# Antibody Fv variants against HQ_1094A

The target is the ABM domain of the putative heme-binding protein HQ_1094A from Haloquadratum walsbyi.

Target sequence: GTMGMFYTVKSEYRGEFNDTFDTVGGILTEMDGHQQTDLMINLEDENDMFISSQWDAREDAMSFFRSDEFSETVEWGRDVLSERPRHVF

Starting Fv (chains H: and L:, each numbered sequentially): VH: EVQLVQSGAEVKKPGESLKISCKGSGYKYFLYVVGWVRQMPGKGLEWMGIIFPLVGKIRYSPSFQGQVTISADKSITTAYLQWSSLKASDTAMYYCARMVYTLTMYRMDLWGQGTLVTVSS VL: DIVMTQTPLSSPVTLGQPASISCRSSQSLLSSNGNNRLSWLQQRPGQPPRLLIYEASNRFSGVPDRFSGSGAGTDFTLKISRVEAEDVGVYYCMQSLQFPITFGGGTKVEIK

This is the structural model for those sequences.
């Protein structure tokens, strides 16, 4: 299954957001059940970003997104995002 | 301060067990990979394996698979290297290293001070 | 396994003169993203290794500009433009394109 997430990032934190995505994405390539995760940036407003994450099964995705480690990422997100993320399942 | 601090030197006899540690601090531990490297006396560097704390995956070098156990305790940001039964040939310096493992970049940018393990009868 | 071959094994150098270390891999280290997965490490006597160069040519933070890396594919070079006393030690190349991660055999740099 595929999970999508829309983010609005504060301009001063775009670099840090991209770095965090690159790191998490690299580590996810080693996670069982993970297929691919991509970051897409709106060329007309570079603060608007979309992350698409493809998994063998929805349960695998949920196991990761409920982890303590991802909770730290969500908490960091409060500081760098101008709006709450929107999820598409 | 960003650092990796390893447990102290060990003097052991063949057949004994041992668990050495590598504590990371000053950075977001779960976002980095931890590797173990052996250096036998007077020799070069040998990669033993790595652990990905975020996802809990371990990859061993074929030469070390089944010979050691790599593990981590994320709650105290510590990685471990463990032998169930030491041999004299395990005498070496053991380093831990933090690996940046991203979609675009791979490097070992932070190294622990090393743990000398001496195994002799 | 990717085999990493370093030359020379020993490089005695007059203080202030250049040194050049070669690393050859048994297969290309170029990733699908266009990056060469090659690092250079320095190990001073009695010390742990430290990162000098990553991705073949990028100098790590805090590394003096007298160190430079070059090369691509299977052939890589570390150069020290003017060797200083503190540069004595063993230098290793390391590939991180695929597991198992492998190192070159090391090159000892020493002052004549």
């Amino acid at each position: 299954g595929t999970m999508g997430m829309f983010y609005t990032v504060k301009s001063e934190y775009r670099g840090e957001f991209n770095d965090t995505f690159d790191t998490v994405g690299g580590i996810l390539t080693e996670m069982d059940g993970h297929q691919q995760t991509d970051l897409m940036i709106n060329l007309e407003d570079e603060n608007d970003m979309f992350i698409s994450s493809q998994w063998d099964a929805r349960e695998d995705a949920m196991s990761f997104f409920r982890s303590d480690e991802f909770s730290e990422t969500v908490e960091w997100g409060r500081d760098v995002l101008s709006e709450r993320p929107r999820h598409v399942f | 301060e960003v650092q990796l601090v390893q447990s102290g030197a060990e003097v052991k006899k063949p057949g004994e067990s041992l668990k050495i540690s590598c504590k990371g601090s000053g950075y977001k531990y779960f976002l980095y990979v931890v590797g173990w490297v052996r250096q036998m006396p007077g020799k070069g560097l040998e990669w033993m394996g790595i652990i990905f704390p975020l996802v809990g995956k371990i990859r061993y070098s074929p030469s070390f698979q089944g010979q050691v156990t790599i593990s981590a305790d994320k709650s105290i940001t510590t990685a471990y290297l463990q032998w169930s039964s030491l041999k004299a040939s395990d005498t070496a310096m053991y380093y831990c290293a933090r690996m940046v493992y991203t979609l675009t970049m791979y490097r070992m940018d932070l190294w622990g001070q090393g743990t000398l393990v001496t195994v002799s009868s | 396994d990717i085999v990493m071959t370093q030359t020379p094994l020993s490089s005695p150098v007059t203080l202030g003169q250049p040194a050049s270390i070669s690393c050859r891999s048994s297969q290309s280290l170029l990733s699908s993203n266009g990056n060469n997965r090659l690092s250079w490490l320095q190990q001073r006597p009695g010390q742990p290794p430290r990162l000098l160069i990553y991705e073949a040519s990028n100098r790590f933070s805090g590394v003096p500009d007298r160190f430079s890396g070059s090369g691509a594919g299977t052939d890589f070079t570390l150069k020290i433009s003017r060797v200083e006393a503190e540069d004595v030690g063993v230098y290793y190349c390391m590939q991180s394109l695929q597991f198992p991660i492998t190192f070159g055999g090391g090159t000892k740099v020493e002052i004549k």

All structures and binding changes described here are computed by a model, not measured.

## Round 1: H:Leu54→Ile

Following H:Leu54→Ile, the complex is predicted to show impaired binding. In the starting design, this CDR-H2 leucine rests against target Ile27, Phe64 and Glu69. Isoleucine yields no reliable pose, so its contacts are unknown. Both side chains are hydrophobic and equal in size, which suggests that branching next to the backbone fits poorly here. The starting design remains the current lead.

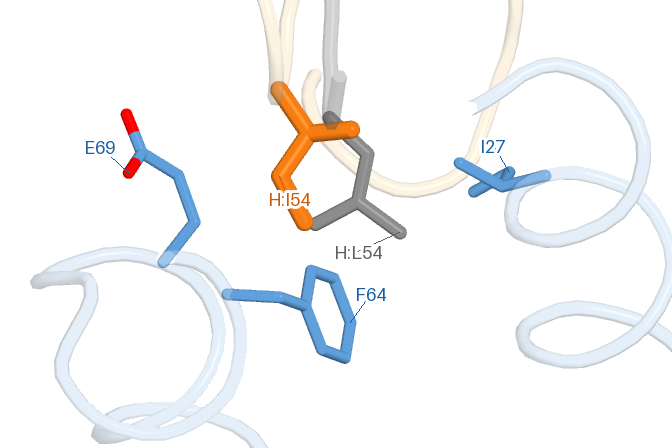
H:Leu54→Ile, with the old side chain in gray, the new one in orange, and target Ile27, Phe64 and Glu69 in blue. Throughout, dashed lines are the polar contacts of just the one model drawn; only those that persist from model to model count as bonds in the text.

## Round 2: H:Thr102→Arg

The computed verdict on H:Thr102→Arg is worsened binding. The threonine, in CDR-H3, hydrogen-bonds to target Asp22 and lies against Asp22 and Thr23. Arginine could in principle pair with an aspartate, but the model cannot place this variant with confidence. The side chain may be too long for a position so close to the target helix, and the change is dropped.

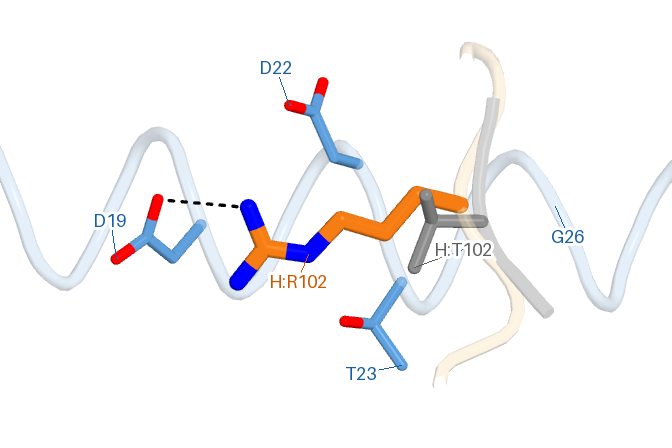
H:Thr102→Arg beside target Asp19, Asp22, Thr23 and Gly26.

## Round 3: H:Lys57→Glu

Against the current lead, H:Lys57→Glu is predicted to make the Fv a poorer binder. This CDR-H2 lysine forms a salt bridge with target Asp32, touches target Glu30 and donates a hydrogen bond to its backbone. The variant's pose is uncertain, but repulsion is a plausible cause, since the change puts a negative charge beside two acidic residues. Lysine stays.

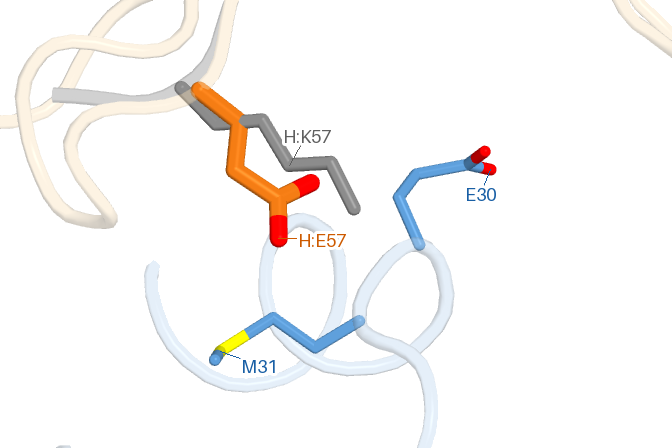
H:Lys57→Glu near target Glu30 and Met31, with the old binder laid onto the new pose.

## Round 4: H:Thr104→Glu

If we introduce H:Thr104→Glu, the model gives looser binding. The threonine, in CDR-H3, hydrogen-bonds to target Asp22 through both its backbone and its hydroxyl. No dependable structure emerges for the variant. Glutamate presumably replaces a hydrogen-bond donor with a carboxylate that repels the aspartate, and it is not carried forward.

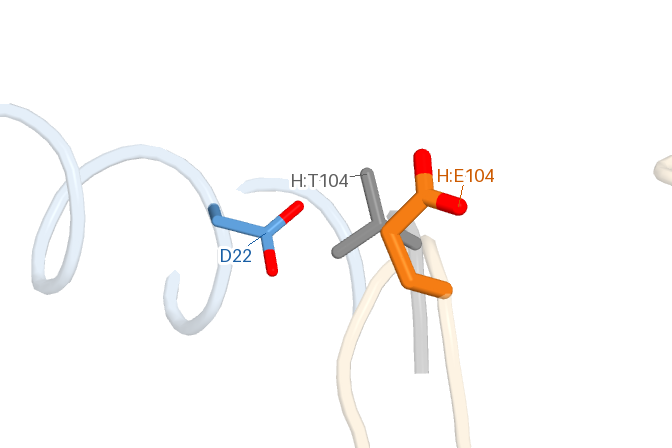
H:Thr104→Glu next to target Asp22.

## Round 5: H:Val55→Phe

Were the binder to take on H:Val55→Phe, the expected result would be about the same binding. Valine at this CDR-H2 position touches target Ile27 and Met31. Phenylalanine keeps both and also reaches target Glu30, with which H:Lys57 trades its backbone hydrogen bond for a salt bridge.

Meanwhile, H:Leu54 loses target Phe64, and H:Phe30 loses target Glu72. The ring's added contact seems to be offset by disturbance elsewhere, and the current lead keeps valine.

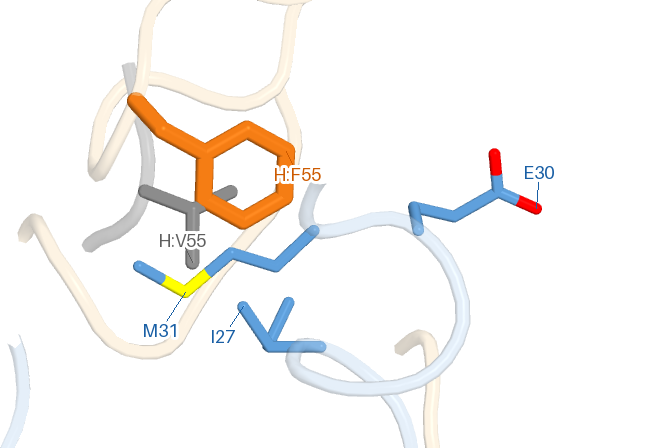
H:Val55→Phe with target Ile27, Glu30 and Met31.

## Round 6: H:Leu54→Lys

With H:Leu54→Lys, binding to the target drops, according to the model. Leucine's contacts with target Ile27, Phe64 and Glu69 give way to a pose too uncertain to interpret. Although lysine might pair with the glutamate, its charge is probably costly beside the two nonpolar residues. The change is set aside.

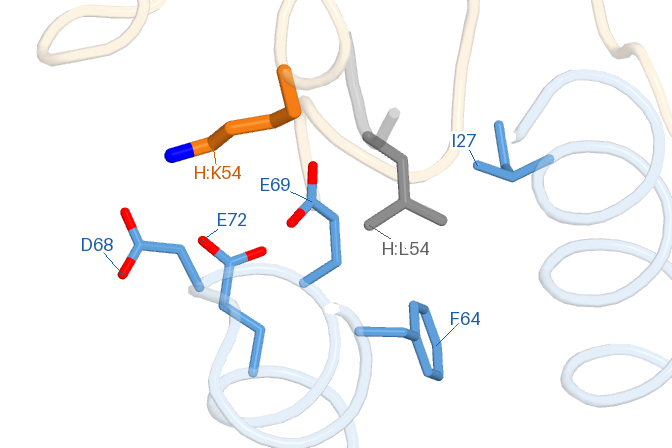
H:Leu54→Lys among target Ile27, Phe64, Asp68, Glu69 and Glu72.

## Round 7: H:Thr102→Ser

Following H:Thr102→Ser, the modelled complex shows improved binding. Serine preserves the hydrogen bond and packing with target Asp22 but no longer touches Thr23. The hydroxyl therefore appears to be the useful part of threonine, while its methyl group may crowd the helix. This variant becomes the current lead.

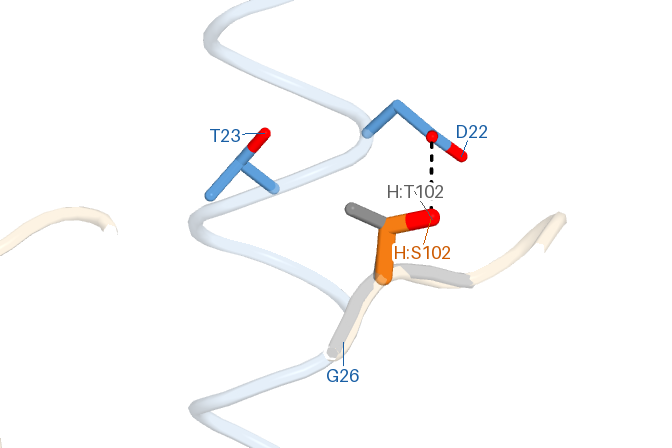
H:Thr102→Ser beside target Asp22, Thr23 and Gly26.

## Round 8: H:Ser102→Lys

For H:Ser102→Lys, the predicted verdict is worsened binding. Lysine forms a salt bridge with target Asp19 and lies along Asp22 and Thr23, but the hydrogen bond to Asp22 disappears. Neighbouring H:Leu103 also loses target Phe21.

New contacts from H:Leu31, H:Arg59 and H:Tyr101 evidently do not compensate. Together with the arginine result, this suggests that a small hydroxyl side chain suits the position better than a long, positive one. Serine is retained.

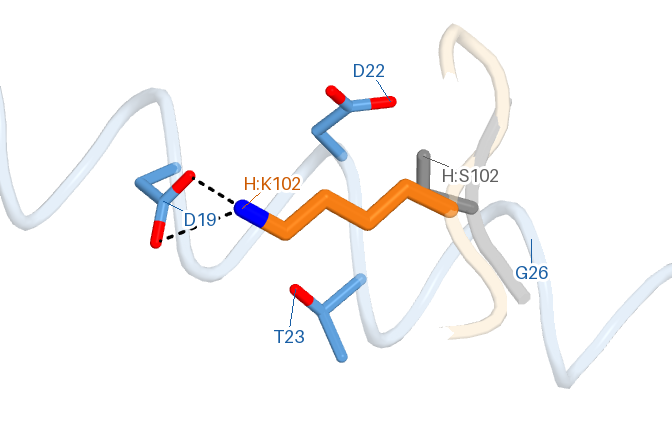
H:Ser102→Lys with target Asp19, Asp22, Thr23 and Gly26.

## Round 9: H:Phe30→Asn

Against the current lead, H:Phe30→Asn is predicted to make the Fv a better binder. Before the change, this CDR-H1 ring lies against target Glu69 and Glu72. Asparagine instead contacts and hydrogen-bonds to target Thr73, which H:Leu31 now touches too. A compact polar group plausibly suits this acidic stretch better than a large hydrophobic ring. The change joins H:Ser102 in the current lead.

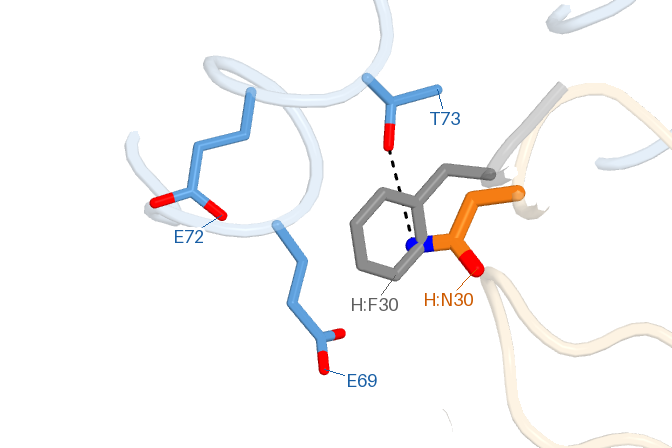
H:Phe30→Asn near target Glu69, Glu72 and Thr73.

## Round 10: H:Leu103→Gln

If we introduce H:Leu103→Gln, we see looser predicted binding. The leucine, in CDR-H3, covers target Phe21, Asp22, Gly25 and Gly26. Glutamine keeps the backbone hydrogen bonds to Asp22 but loses touch with Phe21 and Gly26. Glycines leave a helix surface open to close packing, and a branched nonpolar side chain probably fills that space better than a flexible amide. Leucine stays.

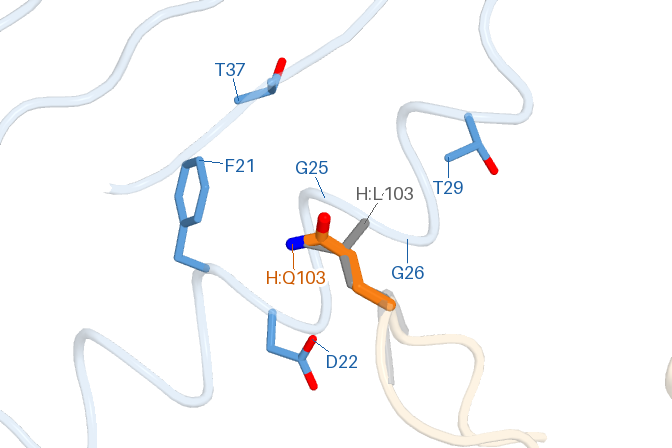
H:Leu103→Gln with target Phe21, Asp22, Gly25, Gly26, Thr29 and Thr37.

## Round 11: H:Asn30→Asp

Were the binder to take on H:Asn30→Asp, the computed result would be essentially no change in binding. Aspartate still touches target Thr73 but makes no hydrogen bond to it. Elsewhere, H:Phe52 loses target Ile27, and framework residue H:Lys74 loses its salt bridge with target Glu69.

These losses do not explain the steady outcome. It does suggest that the gain in round 9 owes more to replacing the ring than to the new hydrogen bond. The current lead keeps asparagine.

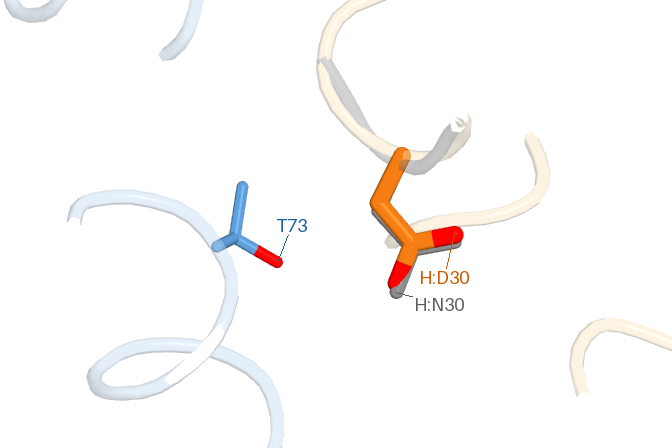
H:Asn30→Asp next to target Thr73.

## Round 12: H:Val55→Ile

With H:Val55→Ile, binding rises slightly, according to the model. Isoleucine retains target Ile27 and Met31 and extends to Glu30, with which H:Lys57 gains both a salt bridge and a backbone hydrogen bond. It reaches the same residues as phenylalanine does in round 5, but without losses elsewhere, so a modest increase in size seems the better fit. The change is carried forward.

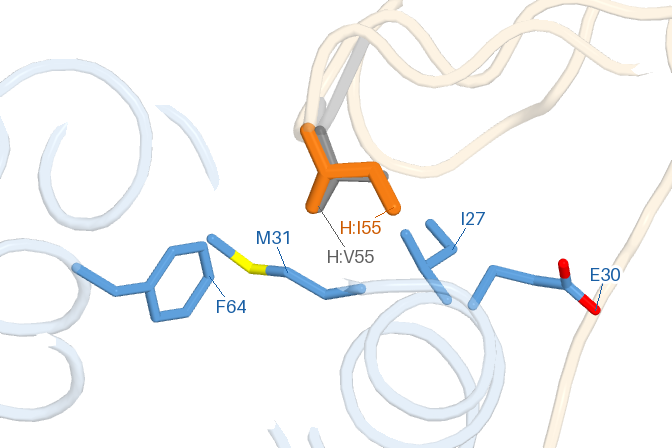
H:Val55→Ile among target Ile27, Glu30, Met31 and Phe64.

## Round 13: H:Phe52→Arg

Following H:Phe52→Arg, the complex is predicted to show severely impaired binding. Like the CDR-H2 ring it replaces, arginine touches target Ile27 and Glu30, and it adds a salt bridge to Glu30. Farther away, H:Lys28 comes to touch target Glu75.

However, H:Ile55 loses Ile27, and H:Lys57 loses its packing and backbone hydrogen bond with Glu30. A likely reading is that the new charge disrupts the nonpolar cluster around Ile27 while competing for a glutamate already paired with other binder residues. Phenylalanine is retained.

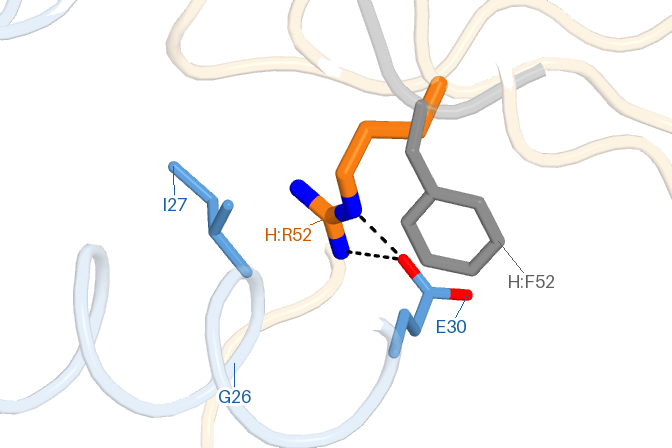
H:Phe52→Arg beside target Gly26, Ile27 and Glu30.

## Round 14: H:Leu54→Phe

The computed verdict on H:Leu54→Phe is slightly improved binding. In the current lead, leucine contacts target Ile27, Phe64, Glu69 and Thr73. Phenylalanine exchanges Ile27 for Phe70 and keeps the rest. H:Asn30 gains a hydrogen bond to target Glu69, while H:Lys57 loses its packing against target Glu30. Aromatic contact with Phe64 and Phe70 may account for the small net gain, and the change is kept.

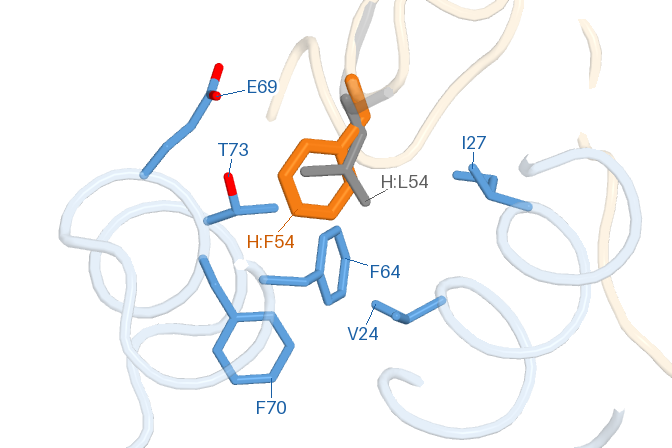
H:Leu54→Phe with target Val24, Ile27, Phe64, Glu69, Phe70 and Thr73.

## H:Phe30→Asn, H:Leu54→Phe, H:Val55→Ile and H:Thr102→Ser together

The best design of the series carries these four changes and is predicted to bind far better than the start. Its interface is modelled with confidence, and the contacts come from the heavy chain.

Final Fv: VH: EVQLVQSGAEVKKPGESLKISCKGSGYKYNLYVVGWVRQMPGKGLEWMGIIFPFIGKIRYSPSFQGQVTISADKSITTAYLQWSSLKASDTAMYYCARMVYSLTMYRMDLWGQGTLVTVSS VL: DIVMTQTPLSSPVTLGQPASISCRSSQSLLSSNGNNRLSWLQQRPGQPPRLLIYEASNRFSGVPDRFSGSGAGTDFTLKISRVEAEDVGVYYCMQSLQFPITFGGGTKVEIK

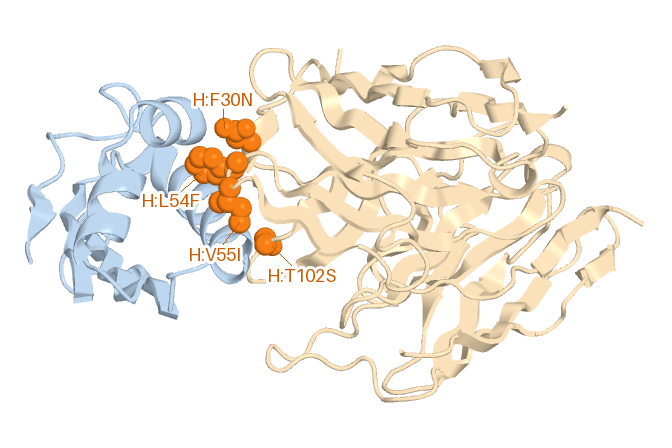
The whole final complex, with the target in pale blue, the binder in pale orange and the side chains that differ from the start as orange spheres.

## What the target wants from a binder

Around target Asp22, the predictions favor hydrogen bonds from the CDR-H3 backbone and from small hydroxyl side chains, H:Ser102 and H:Thr104. Between these, nonpolar H:Leu103 covers target Phe21, Gly25 and Gly26.

At the patch formed by target Ile27, Met31, Phe64 and Phe70, they favor hydrophobic CDR-H2 residues of suitable shape: aromatic H:Phe52 and, by slight margins, aromatic H:Phe54 and aliphatic H:Ile55.

Beside that patch, they favor polar and positive partners. H:Lys57, H:Arg59 and H:Tyr101 engage target Glu30, while H:Lys74 and H:Lys28 pair with target Glu69 and Glu75, respectively. Of these, only H:Lys57 is tested by substitution. Near target Thr73, a small polar residue such as H:Asn30 is preferred to phenylalanine.

The predictions disfavor glutamate at H:57 or H:104, long basic side chains at H:102, glutamine at H:103 and isoleucine at H:54. Although the site is acidic, they also disfavor positive charge in the hydrophobic cluster, at H:54 and especially at H:52, where even a new salt bridge comes with a large predicted loss of binding.